The target is a bacterial beta/gamma crystallin 'Greek key' domain-containing protein.

Target sequence: MRRIIYLLLVVAMMTTTITPASASNVHVVGGGNGTCTYDGYHDYFSDVVFASTQVNSGPCSTVKVEAKIKVNGSWTIRSWYGYSGYVERSWGYDDFNWTRHTVWGGPSPAVWKIY

Starting binder: QKRELRFNVYLVNENNKVLAHLRMTADEVKELIEKLKKLFGEKDPKVIEFEKKFEEALKESKNVRQVRLIFVLPPGAESLAKELQ

This is the structural model for those sequences.
């Protein structure tokens, strides 16, 4: 009886300590090129990454997000395009490295990583 | 809408595996909280803590655009994750 109660309390404490990570882990990197302003964002938790690329002002429309992730034991880059100044995507992974964000429409493509 | 607060809500199992990831407005999180109260009860400690974290994030929203919220579903709850989407 006492051992079972103690184990249940330990499991509850471990579950509680694992789940309270509701504090913002904001990974936003913004920029501008005189034609557009934009930002990239990612958030990840456990085995899922979310990423977005967003044009905030200006006429740029083609954008991309990419994630460098390990899937089935191999590192790969997954990607998704948007054509209205915004793209978002989630990917599941075994391990995570970075997201990469691209905005076309200025003098040259803006490309950057968020770790 | 580019500066609106958005919530990254992760519904997870007890092994911390993500069962669902939901991009939600504040109003959508309020609706989710009502669903969680209906499913688990208003006095469920995890529902109370989730609502508390949501309310704390609303008070501090000036400094963030994105907030992570996590809810642990009980064992065998994979179908509930789909229903909550």

All structures and binding effects here are computed, and only experiments could confirm them.

The first candidate is K2F+Y10E+H21N. Predicted call: reduces binding. No reliable pose emerges. In the starting binder, K2 has no steady contact, Y10 hydrogen-bonds to target D43 and packs against F45 and V48, and H21 touches target F50 and hydrogen-bonds to S90. Glutamate at 10 would replace a ring with a negative charge beside an aspartate, a plausible cause.

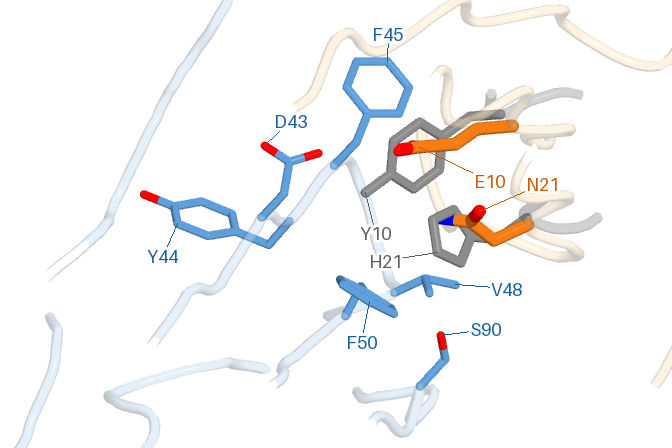
Y10E and H21N overlaid on the earlier pose near target D43, F45 and F50, with old side chains gray, new ones orange and target residues blue. These views use one predicted model apiece and draw its polar contacts as dashes; the description keeps to bonds found in a majority of the models.

N16D+R68Q in the binder is expected to weaken binding, and its placement is uncertain. Binder N16 hydrogen-bonds to target S46 through the backbone. R68, on the binder's third strand, forms a salt bridge with target D43, bonds to the Y44 backbone and rests against F45. Glutamine lacks the charge for that bridge, which may explain the drop.

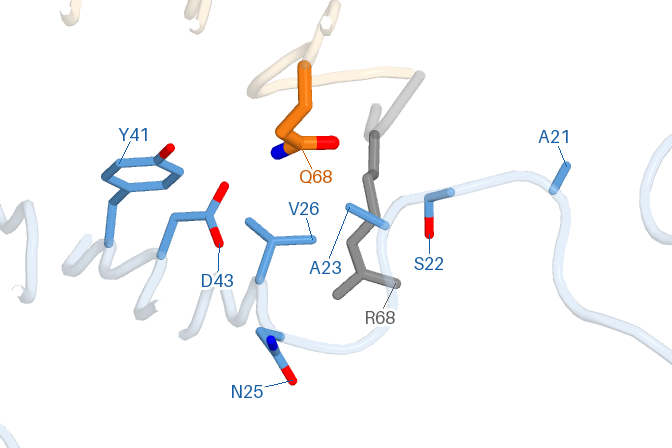
R68Q near target V26, Y41 and D43.

For Y10N+R23M+Q66D, the computed verdict is a loss, without a dependable pose. The substitutions remove the binder's Y10 ring, the charge that pairs R23 with target E88, and the glutamine lying against target Y41. Any of these could contribute.

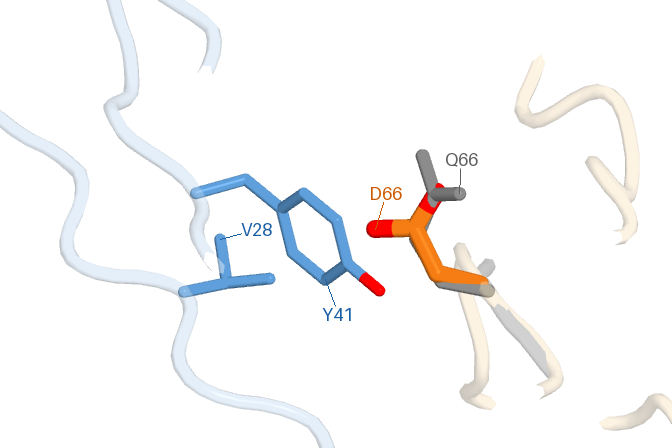
Q66D overlaid on the earlier pose near target V28 and Y41.

Against the target, H21M+Q66N is predicted to perform better than the starting binder, and it becomes the working design. The pose shifts. On the binder's second strand, M21 gives up histidine's hydrogen bond to target S90 but still packs against F50, while the shorter N66 stays against target Y41. Flexible, nonpolar methionine may suit the phenyl ring, though neither substitution is tested alone.

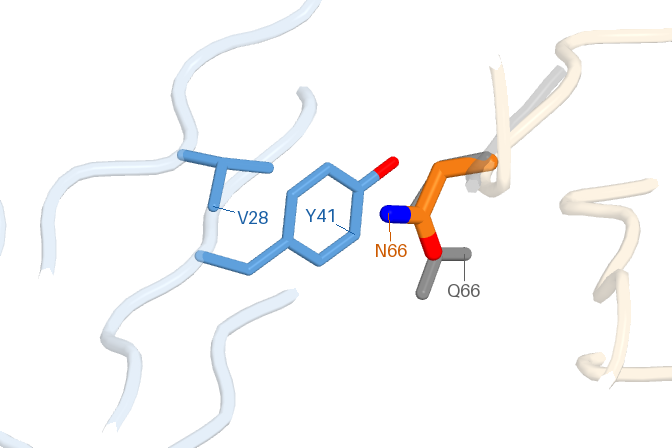
Q66N beside target V28 and Y41.

Next is K53V+R68D. Predicted call: sharply reduces binding. The model cannot place it with confidence. Binder K53, in the second helix, touches target A21 in the working design. The likelier problem is the charge reversal at 68, which would turn attraction to target D43 into repulsion.

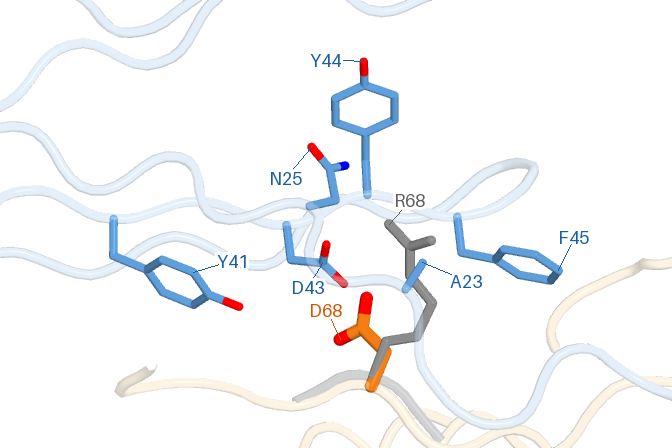
R68D overlaid on the earlier pose near target D43, Y44 and F45.

R23Y+I70P is expected to weaken binding greatly, and yields no trustworthy pose. Binder R23 lies against target F50, and I70 against target T19 and F45. Proline lacks a backbone NH and may disrupt the third strand, while tyrosine removes a positive charge near target E88.

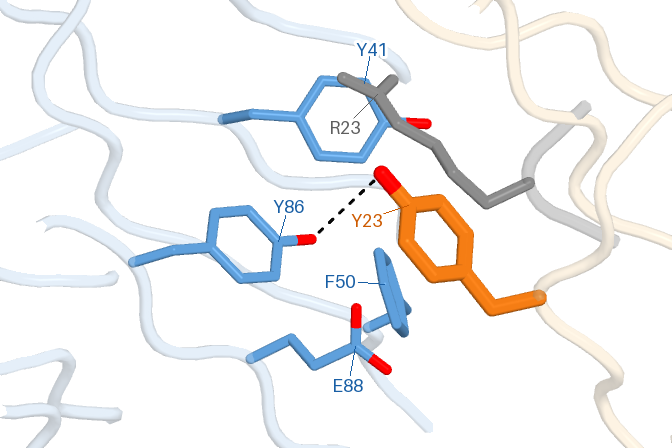
R23Y near target F50, Y86 and E88.

The computed verdict on R23L+R68H is a large loss, with the pose unresolved. Leucine could in principle cover target F50 as R23 does. However, histidine is shorter than arginine and mostly neutral, so it probably cannot maintain the links from binder position 68 to target D43 and the Y44 backbone.

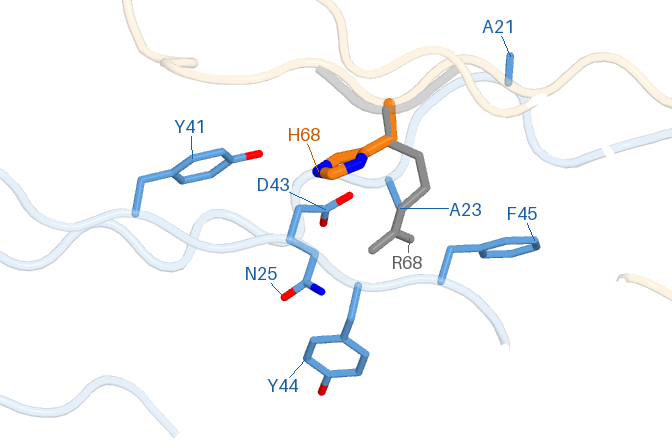
R68H overlaid on the earlier pose near target D43, Y44 and F45.

N8S+Y10L is predicted to perform far worse than the working design, and no convincing complex forms. Both positions lie on the binder's first strand, where N8 hydrogen-bonds to target Y41 and touches F50, and Y10 bonds to target D43 and packs against F45. Serine has less reach, and leucine lacks both ring and hydroxyl.

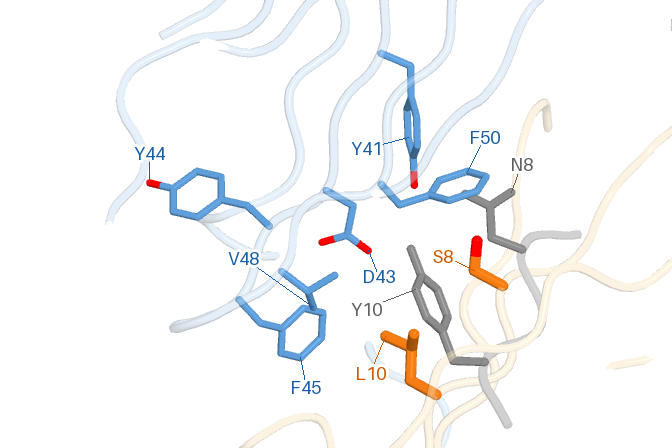
Y10L and N8S near target Y41, D43, F45 and F50.

N8S+N16D follows. Predicted call: reduces binding. In a shifted pose, binder S8 loses the hydrogen bond to target Y41 and only grazes F50. D16 retains asparagine's packing on target F45 and backbone bond to S46, and binder Q1 gains a backbone bond to target N56. The contacts point to the shortened side chain at 8, though the new charge at 16 could also matter.

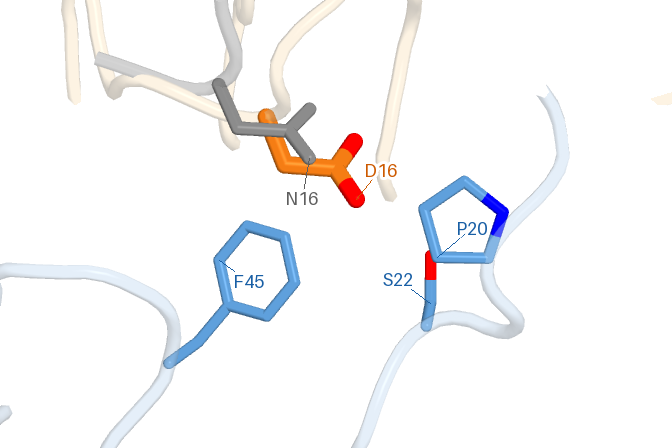
N16D near target P20, S22 and F45.

K17A+N66H+I70Q is expected to weaken binding severely, leaving the pose in doubt. Alanine removes the salt bridge from binder loop residue K17 to target D47. Histidine adds bulk where N66 meets target Y41, and glutamine brings a polar group to where I70 meets target F45. Their effects cannot be separated.

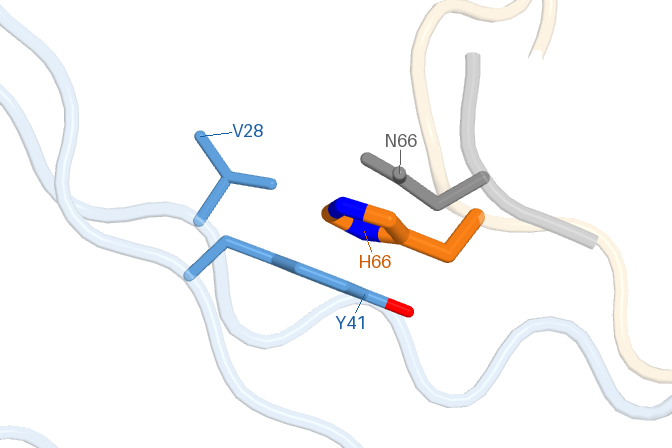
N66H overlaid on the earlier pose near target V28 and Y41.

For L11I+V18T+R68K, the computed verdict is a large gain, and this candidate becomes the working design. Binder position 11 has no steady contact before or after. T18 keeps valine's backbone bond to target D47 and packing on V48, and adds a hydrogen bond to D47, as its hydroxyl allows. K68 trades arginine's salt bridge for packing against target V26 and D43, and still bonds to the Y44 backbone.

As the pose shifts, binder N8 now hydrogen-bonds to and packs against target D43, and Y10 reaches target Y44. The gain may come from this overall fit, since no substitution is isolated.

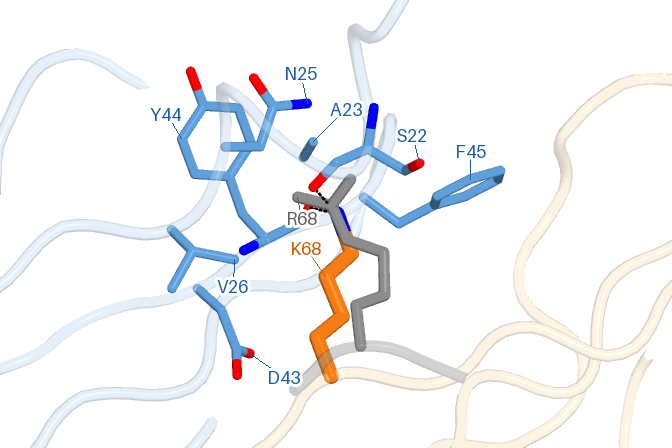
R68K near target V26, D43 and Y44.

Y10I+R23F+K68H is predicted to fall far short of the working design, with no reliable placement. Binder Y10 now bonds to both the side chain and backbone of target D43, while R23 pairs with target E88 and bonds to Y86. Isoleucine and phenylalanine cannot supply these polar links, and histidine may not reach the target's Y44 backbone as K68 does.

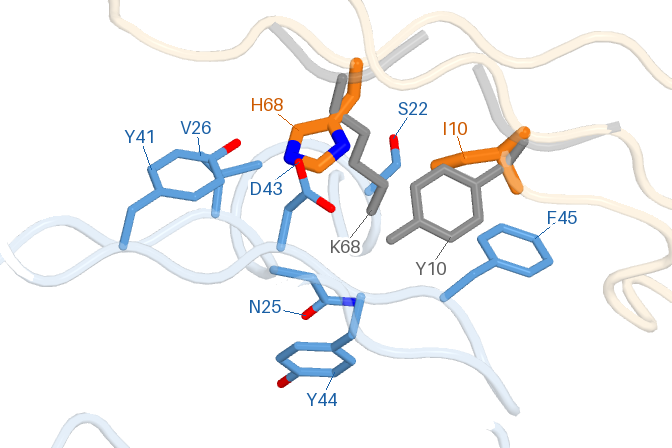
K68H and Y10I overlaid on the earlier pose near target D43, Y44 and F45.

The next candidate is Q1E+V12D. Predicted call: strongly reduces binding. Its pose is undetermined. Binder Q1 only brushes target N56, whereas V12 packs against target F45. An aspartate against that ring, near the acidic D47, seems the more costly change.

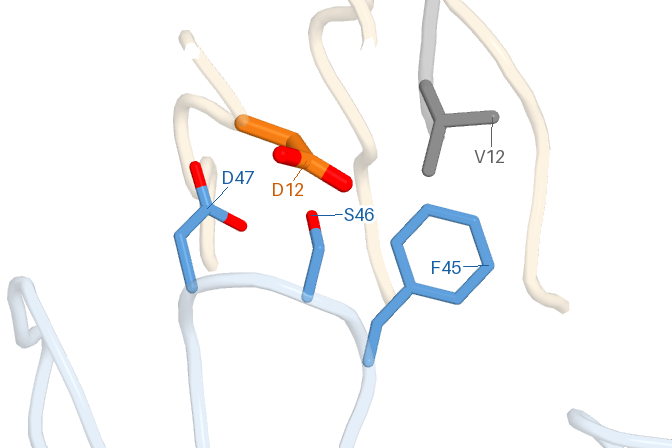
V12D overlaid on the earlier pose near target F45, S46 and D47.

Q1L+N16T is expected to weaken binding greatly, without a credible pose. Binder Q1 contributes little contact, but N16 touches target F45 and makes a backbone bond to S46. Branched threonine might distort this binder loop, though the contacts alone do not explain so large a drop.

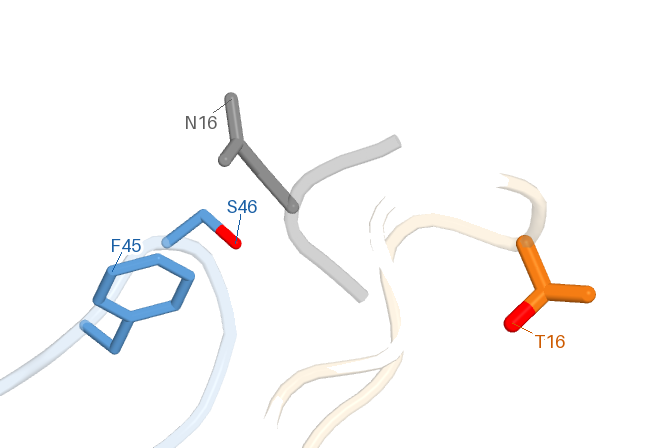
N16T overlaid on the earlier pose near target F45 and S46.

The computed verdict on K17R+K68I is a large loss. The pose moves, and binder R17 only skims target S46 and D47, losing lysine's salt bridge despite keeping its charge. I68 still packs against target V26 and D43 but cannot bond to the Y44 backbone. Binder T18 gains a bond to the target's F45 backbone, but R3 loses its packing on target Q54, N8 its packing on D43, and Y10 its bond to the D43 backbone. The lost polar links probably outweigh the remaining packing.

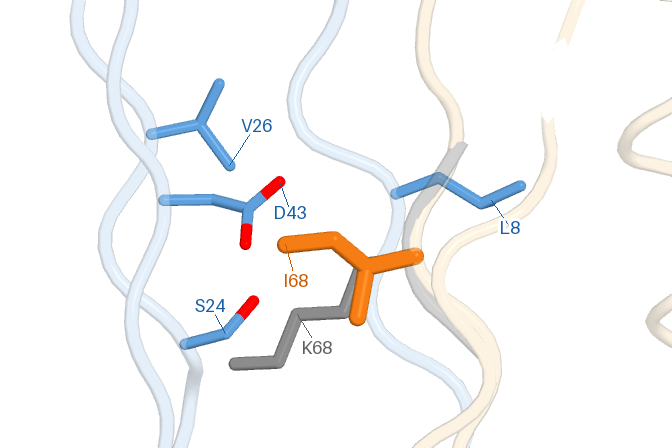
K68I near target S24, V26 and D43, with the old binder overlaid on the new pose.

N8Y+K68L is predicted to perform far worse than the working design, and cannot be placed reliably. Tyrosine may crowd the spot where binder N8 meets target D43 and F50. Leucine, like isoleucine, lacks the amine with which K68 bonds to the target's Y44 backbone.

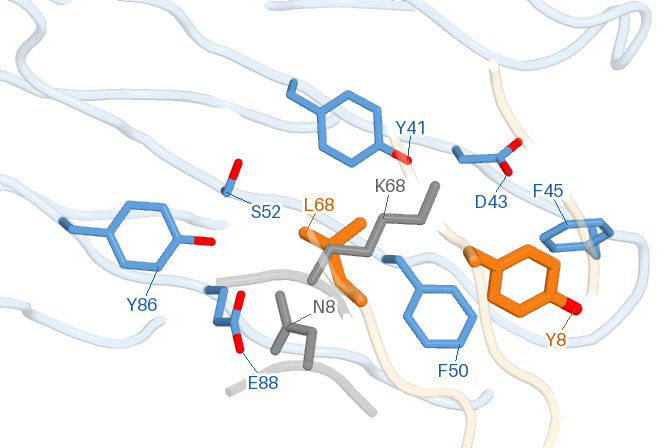
K68L and N8Y near target Y41, D43, F45 and F50.

The best design overall carries L11I+V18T+H21M+Q66N+R68K. It is predicted to bind far better than the starting binder, with a confidently modelled interface.

Final binder: QKRELRFNVYIVNENNKTLAMLRMTADEVKELIEKLKKLFGEKDPKVIEFEKKFEEALKESKNVRNVKLIFVLPPGAESLAKELQ

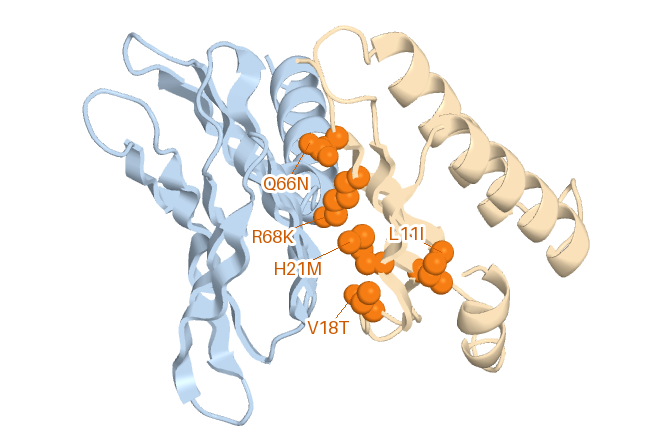
The whole final complex, with the target pale blue, the binder pale orange and side chains that differ from the start as orange spheres.

The predictions favor a binder that covers target F45, V48 and F50 while offering polar partners to the nearby acids. Around target D43 and Y44, that means a compact amide at binder position 8, tyrosine at 10 and a long, basic side chain at 68, with lysine in the best design. Binder V12, M21 and I70 provide nonpolar packing, and N66 lies against target Y41. In the binder loop, N16 holds the backbone bond to target S46, while K17 and T18 engage D47. Binder R23 pairs with target E88, and R3 and R65, never varied, extend the interface toward target Y86 and D39, respectively.

The predictions disfavor acids at binder positions 10, 12 and 68, loss of the positive charge at 23 or 68, a much smaller or larger residue at 8, and proline in the third strand. Every candidate combines substitutions, so these preferences for individual positions remain inferences.